# Fitting a nanobody to a glutathione peroxidase surface

A surface that mixes aromatic rings with charged side chains poses a chemical problem: a binder must cover the oily patches without stranding polar groups away from water. Our example is a site of helices and loops on glutathione peroxidase from Bacteroidota, and our binder is a nanobody. All structures and binding effects here come from calculation rather than experiment.

Target sequence: MKTLLLAALFSTFLFNTPTIYELKTNSIEEGKQINFSDYKGKKILIVNTACKSPYTFQIEAMQQLYSAYREKLVVIAFPAGNDFGDQELKTNKQIQAFFRDSYGATFPITEQTTVKGTNCHPVFQYLIEEAKKMAVTEPVKWNFTKFLLDENGQLIKVFPADISPLSPDITSLLNNTKQPWSLD

Starting nanobody: QVQLVETGGGLVQAGGSLRLSCVASGGTLSNGPSGWFRQAPGKERDFVAGIFVFIDFIYYQDSVKGRFTISRDNAKNTVYLQMNSLKPEDTAVYYCKAAVNSSANPDTLLFVWGRGTLVTVSS

Numbering runs sequentially along each chain, without an antibody scheme. Both chains start with an F57, so watch which is meant.

Initially, the binder's P33 (CDR1), F37 (framework), F52 (CDR2) and K97 (CDR3) surround target F57, and K97 also forms a salt bridge with target E60. Binder F47 and Y59 lie against target P54. Other CDR2 residues reach target K52, L89, A97 and F98, while CDR3 covers target Y103. Each candidate mutates the binder and is compared with the running best, at first the starting design.

## 1. F111Q

F111, in CDR3, rests against target E60 and Y103. Replacing it with glutamine gives a large predicted loss, and the model finds no reliable binding arrangement. A flexible amide probably cannot replace the broad nonpolar face that the ring offers Y103.

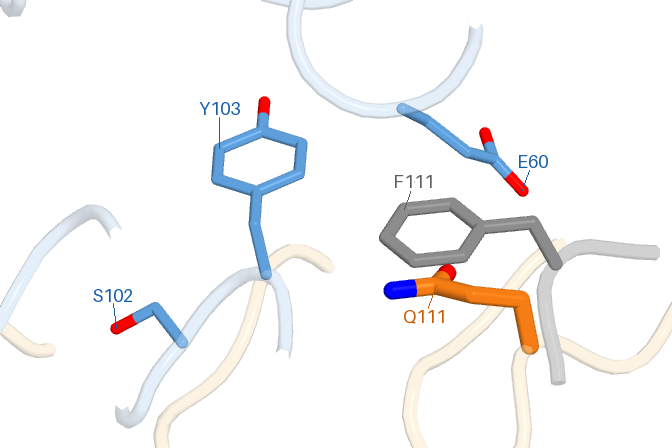
F111Q near target E60, S102 and Y103, with the old side chain gray, the new one orange and target residues blue. Only one of the repeated predictions is pictured each time, with dashes for its possible hydrogen bonds; some don't hold up in repeat predictions, and the text doesn't count them.

## 2. F54Y + L109H

F54, in CDR2, contacts target A97 and F98, and L109, in CDR3, contacts target Y103. The pair underperforms in silico. Y54 keeps the same partners, H109 hydrogen-bonds to the target's D101 backbone and touches S102, Y103 and G104, and binder K97 now packs against target E60. These added contacts do not explain the loss, and neither mutation can be singled out.

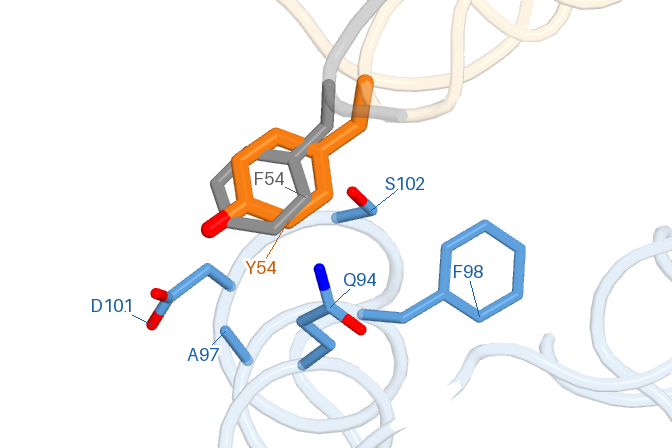
F54Y beside target Q94, A97, F98, D101 and S102.

## 3. G32R + S34W

In CDR1, G32 grazes target S102 and S34 grazes target F57. The predicted effect is strongly negative, with no convincing complex. Either bulky replacement might crowd the interface or distort the loop.

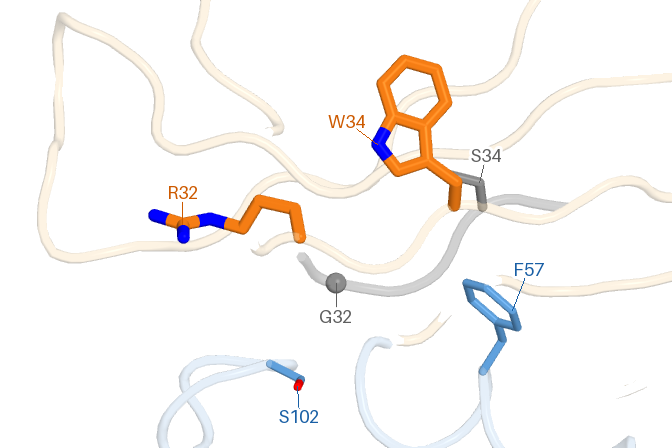
G32R and S34W with target F57 and S102.

## 4. P33F

CDR1's P33 sits against target F57, S102 and Y103. With phenylalanine here, the nanobody is much less likely to bind, by the model, and its placement becomes uncertain. Proline's compact ring may fit a space too small for phenylalanine while also holding the loop in shape.

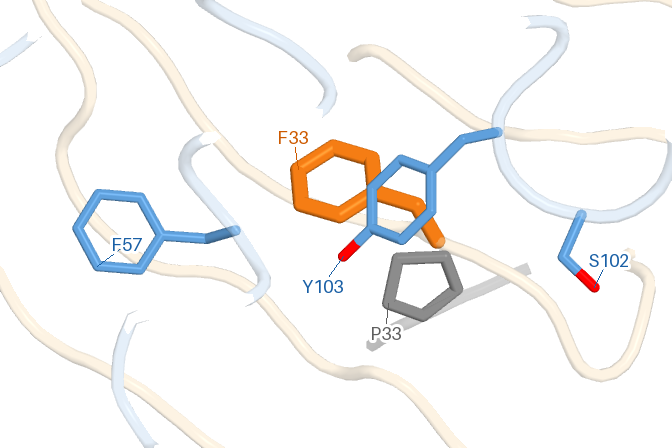
P33F among target F57, S102 and Y103.

## 5. F57Y + L109K

Binder F57, in CDR2, lies along target K52, while L109 touches target Y103. Together the mutations are expected to enhance affinity, and this candidate becomes the running best. Y57 stays against K52, K109 hydrogen-bonds to the target's D101 backbone, and binder F111 gains contact with target F57. D101 lies near the end of a helix, where free carbonyls could welcome lysine's positive charge, though the tyrosine may also contribute.

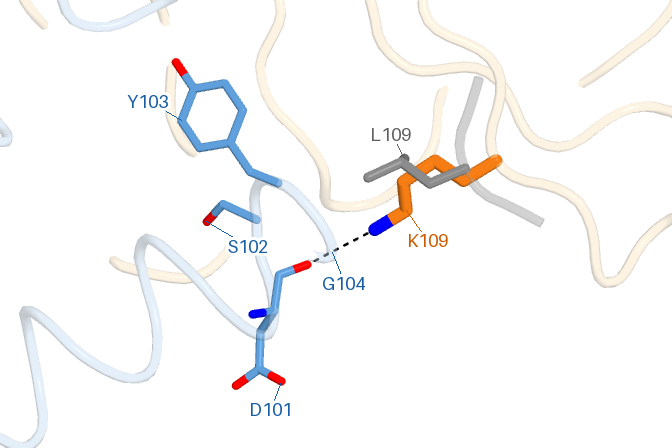
L109K beside target D101, S102, Y103 and G104.

## 6. A99R

A99, in CDR3, makes no lasting contact with the target. Arginine here brings a predicted loss. R99 hydrogen-bonds to the target backbone at D101 and S102, but binder K109 loses its bond to D101. The two positive side chains appear to compete for the same spot.

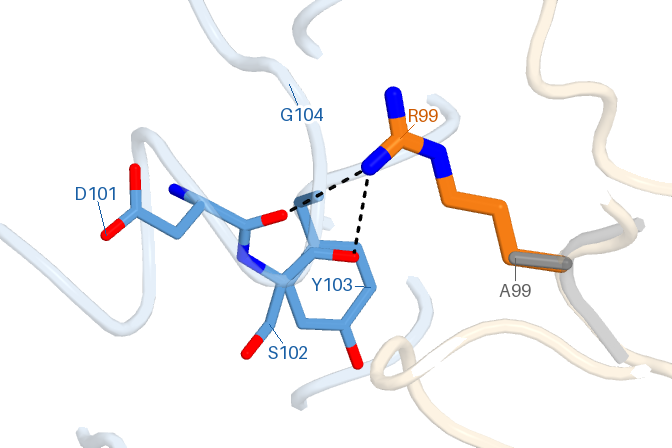
A99R with target D101, S102, Y103 and G104.

## 7. F52D

In the running best, CDR2's F52 contacts target T56, F57 and F98. The aspartate variant outperforms it in silico and takes its place, carrying F57Y + L109K forward.

D52 hydrogen-bonds to target S102. Binder F54 gains contact with target F98 and S102, and binder Y59 bonds to the target's C51 backbone, while P33 leaves target S102 and F111 leaves target F57. A small acceptor seems to suit the serine and let neighboring residues settle closer.

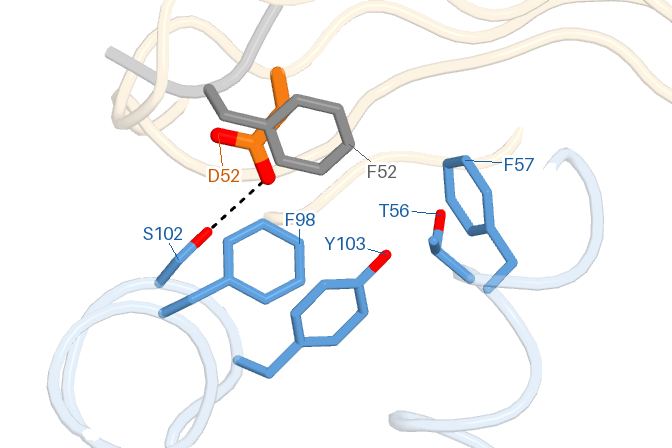
F52D amid target T56, F57, F98, S102 and Y103.

## 8. Y57F + F111L

Binder Y57 rests on target K52, and F111 on target E60 and Y103. This combination is expected to reduce affinity sharply. Both replacements keep those partners, and L111 even adds target F57, so the contacts alone do not account for the drop. The missing hydroxyl at 57, the missing ring at 111, or both could matter.

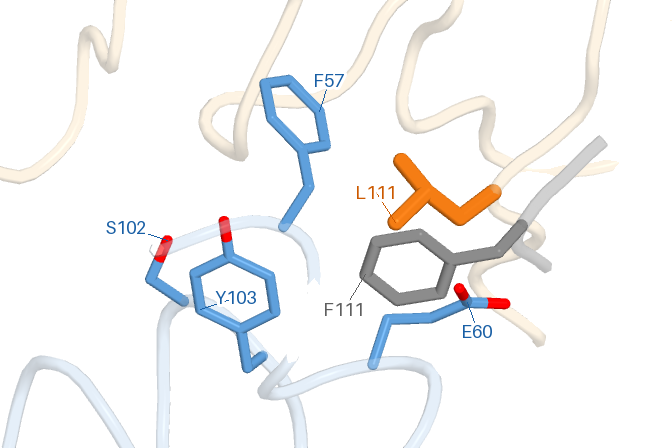
F111L near target F57, E60, S102 and Y103.

## 9. G32Q + F111V

G32 only brushes target S102, whereas F111 covers target E60 and Y103. The candidate underperforms badly in silico and yields no dependable docking. Removing the ring at 111 again coincides with a loss, although the glutamine could share the blame.

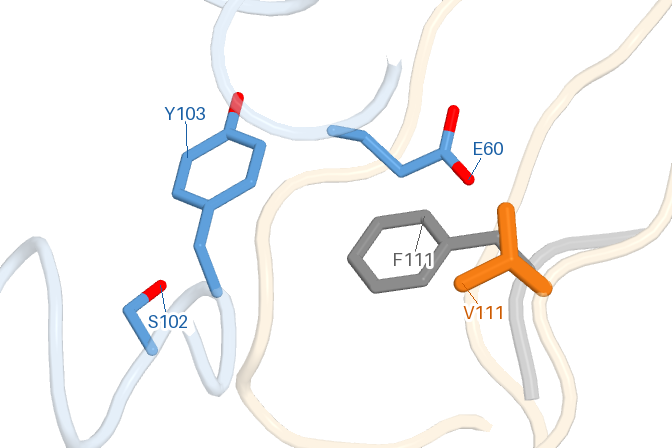
F111V laid onto the earlier design's pose, with target E60, S102 and Y103.

## 10. D52M + K109F

D52 hydrogen-bonds to target S102, and K109 to the target backbone at D101 and S102. The predicted loss is large. M52 scarcely reaches target Y103, F109 lies against target S102, Y103 and G104, and binder F54 loses target D101 and S102. Nonpolar contact apparently compensates poorly for the hydrogen bonds, though the two mutations cannot be weighed separately.

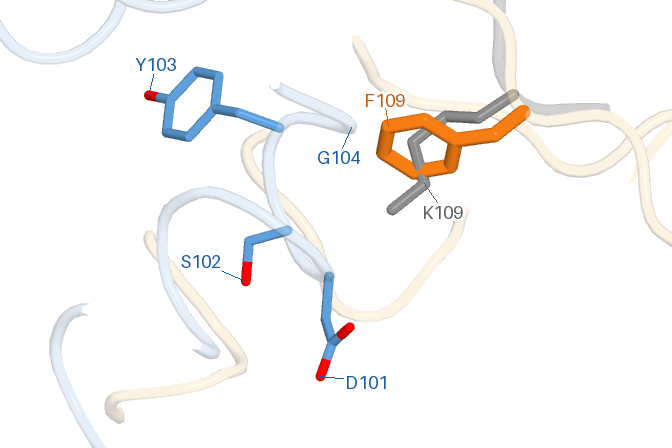
K109F beside target D101, S102, Y103 and G104.

## 11. P33G + I55V

P33 contacts target F57 and Y103, and I55, in CDR2, contacts target L89 and F98. By the model, the result is far less likely to bind. G33 merely skims the target, and V55 keeps F98 but misses L89. Binder F54 also loses target F98, and Y59 loses target T56 and its bond to C51. Trimming both side chains probably loosens the fit.

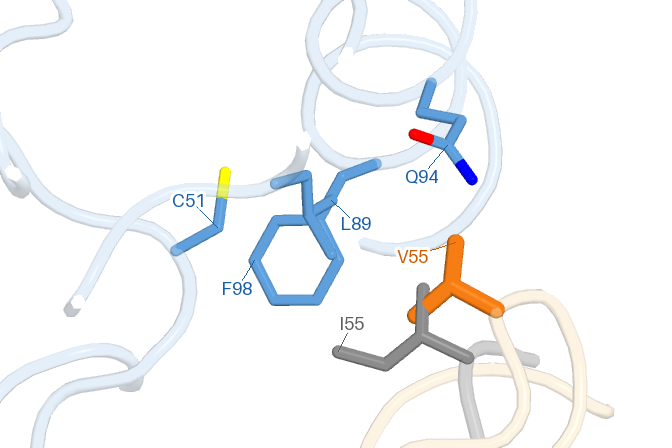
I55V with target C51, L89, Q94 and F98.

## 12. D52W + F111R

D52 supplies a hydrogen bond to target S102, and F111 packs against target E60 and Y103. The predicted effect is heavily negative, and the model cannot place the binder with confidence. Arginine might in principle pair with E60, but any such benefit does not offset what may be crowding at 52, lost packing at 111, or both.

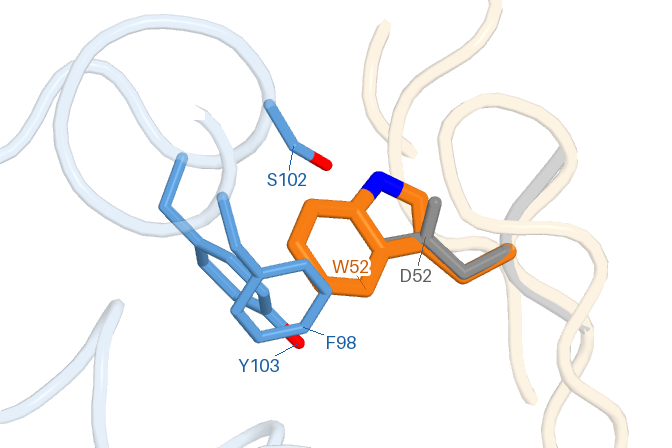
D52W laid onto the earlier design's pose, with target F98, S102 and Y103.

## 13. G32T

G32 lies just at the edge of target S102. Threonine alone produces a large predicted loss. T32 packs against S102, but binder F54 loses that residue, and Y59 loses target K52 and its bond to C51. Even a modest side chain may shift the binder or restrict a backbone shape that needs glycine, consistent with the arginine and glutamine candidates.

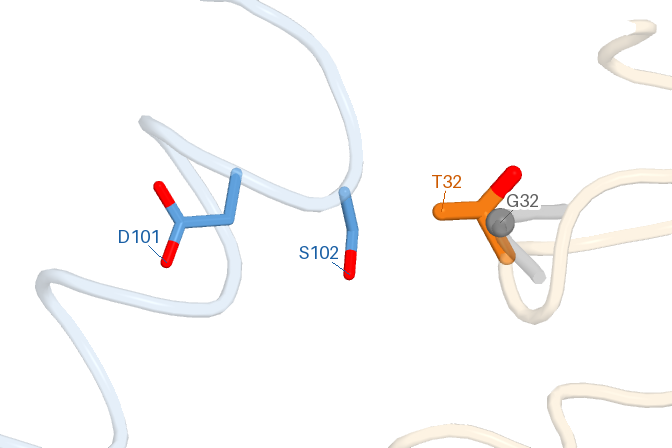
G32T next to target D101 and S102.

## 14. G35N + I55V

G35, in CDR1, is in faint contact with target F57, while I55 reaches target L89 and F98. The pair is expected to reduce affinity greatly. N35 only grazes target F57 and Y103, and V55 again misses L89. Binder P33 and K97 lose target F57, and Y59's bond to C51 disappears. Asparagine may disturb the packing around target F57, but its effect is entangled with valine's.

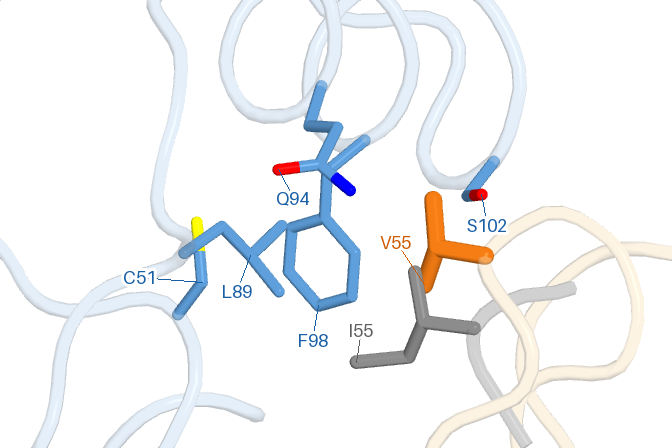
I55V among target C51, L89, Q94, F98 and S102.

## 15. Y57R

Binder Y57 lies against target K52. With arginine, the design falls far below the running best in silico. R57 still touches K52 but brings like charges together, while binder F47 loses target P54 and Y59 loses target T56. Repulsion is the likely cause, since a neutral ring can cover lysine's hydrocarbon chain without that penalty.

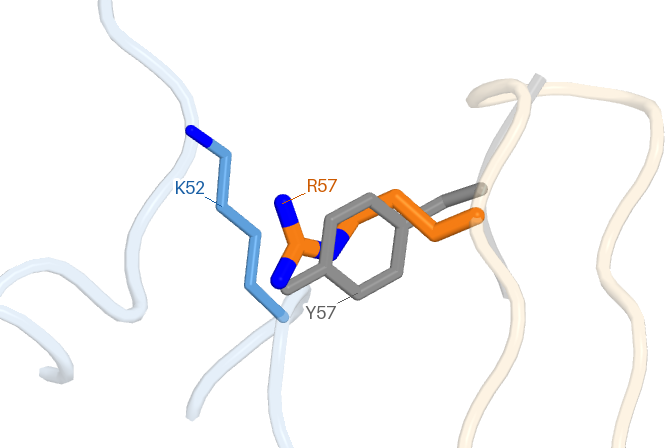
Y57R beside target K52.

## 16. F54H

F54 spans target A97, F98, D101 and S102. Histidine has a strongly negative predicted effect. H54 retains only D101, and binder K109 loses its bond to the target's S102 backbone. The smaller, more polar ring probably covers this helix face poorly.

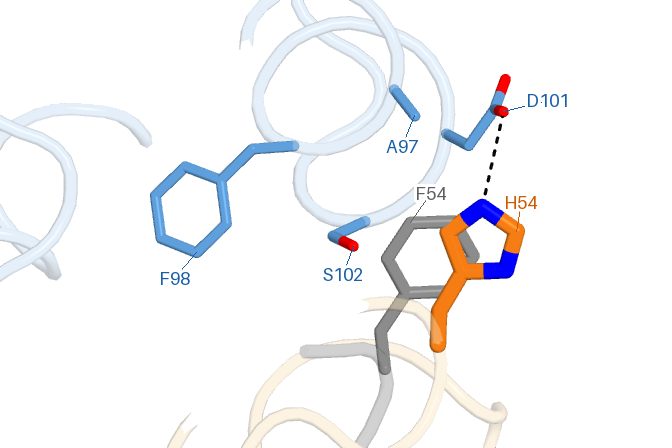
F54H against target A97, F98, D101 and S102.

## 17. A99R

A99 still has no stable target partner, and the running best now contains D52. This time arginine gives a predicted gain and joins the running best.

R99 again bonds to the target backbone at D101 and S102, displacing K109's bonds, and now also packs against target Y103. F52D is the only sequence difference from candidate 6. It may seat the binder so that arginine reaches Y103, or help balance the added charge. A mutation's value depends on its background.

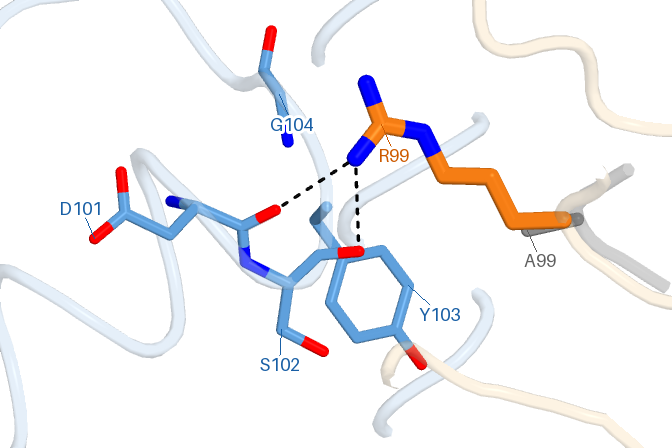
A99R near target D101, S102, Y103 and G104.

## 18. I55V

I55 bridges target L89 and F98. Shortening it to valine, with no other change, causes a large predicted loss. V55 no longer reaches L89, binder F54 loses target F98, and Y59 loses its bond to C51, although P33 regains target S102. Isoleucine's extra carbon seems to support packing across CDR2. This mutation could by itself account for the losses in candidates 11 and 14, leaving P33G and G35N unresolved.

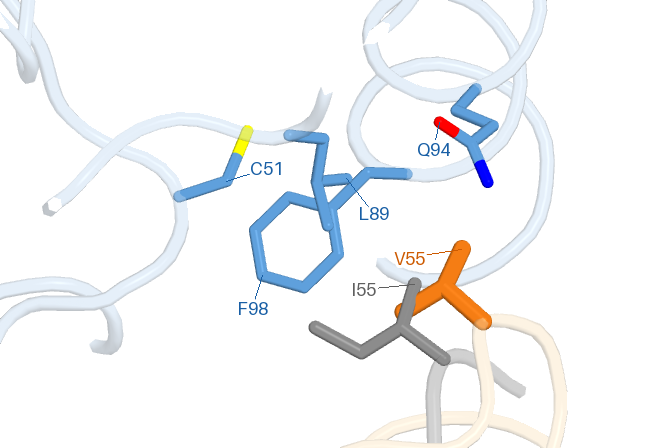
I55V beside target C51, L89, Q94 and F98.

## The resulting design

The overall best is candidate 17, carrying F52D + F57Y + A99R + L109K. It far outperforms the starting design in silico, and its interface is predicted with confidence.

Final nanobody: QVQLVETGGGLVQAGGSLRLSCVASGGTLSNGPSGWFRQAPGKERDFVAGIDVFIDYIYYQDSVKGRFTISRDNAKNTVYLQMNSLKPEDTAVYYCKARVNSSANPDTKLFVWGRGTLVTVSS

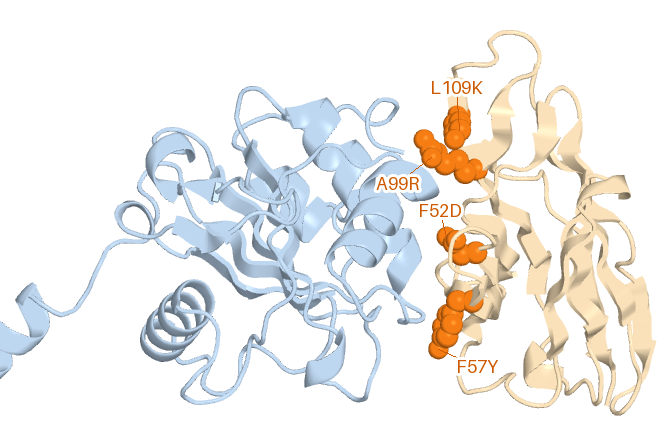
The whole final complex, with the target pale blue, the binder pale orange and side chains that differ from the start as orange spheres.

## What this target wants

The predictions favor shape-matched nonpolar contacts: binder F111 against target E60 and Y103, F54 across the helix bearing target F98, I55 reaching target L89, and compact P33 against target F57 and Y103. Binder F37, F47, Y59 and K97, with its salt bridge to target E60, also carry the modelled interface, but are never varied.

Around target D101 and S102, the model favors polar partners: a small acceptor, D52, for the serine and, with that in place, R99 donating hydrogen bonds to the backbone. A neutral aromatic at binder position 57 suits target K52. Y57 and K109 arrive together, so their separate worth is unknown, and K109 makes no steady contact in the final complex.

The predictions argue against adding a side chain at binder position 32, enlarging P33, shortening I55, trading F54 or F111 for smaller polar residues, and placing positive charge beside target K52.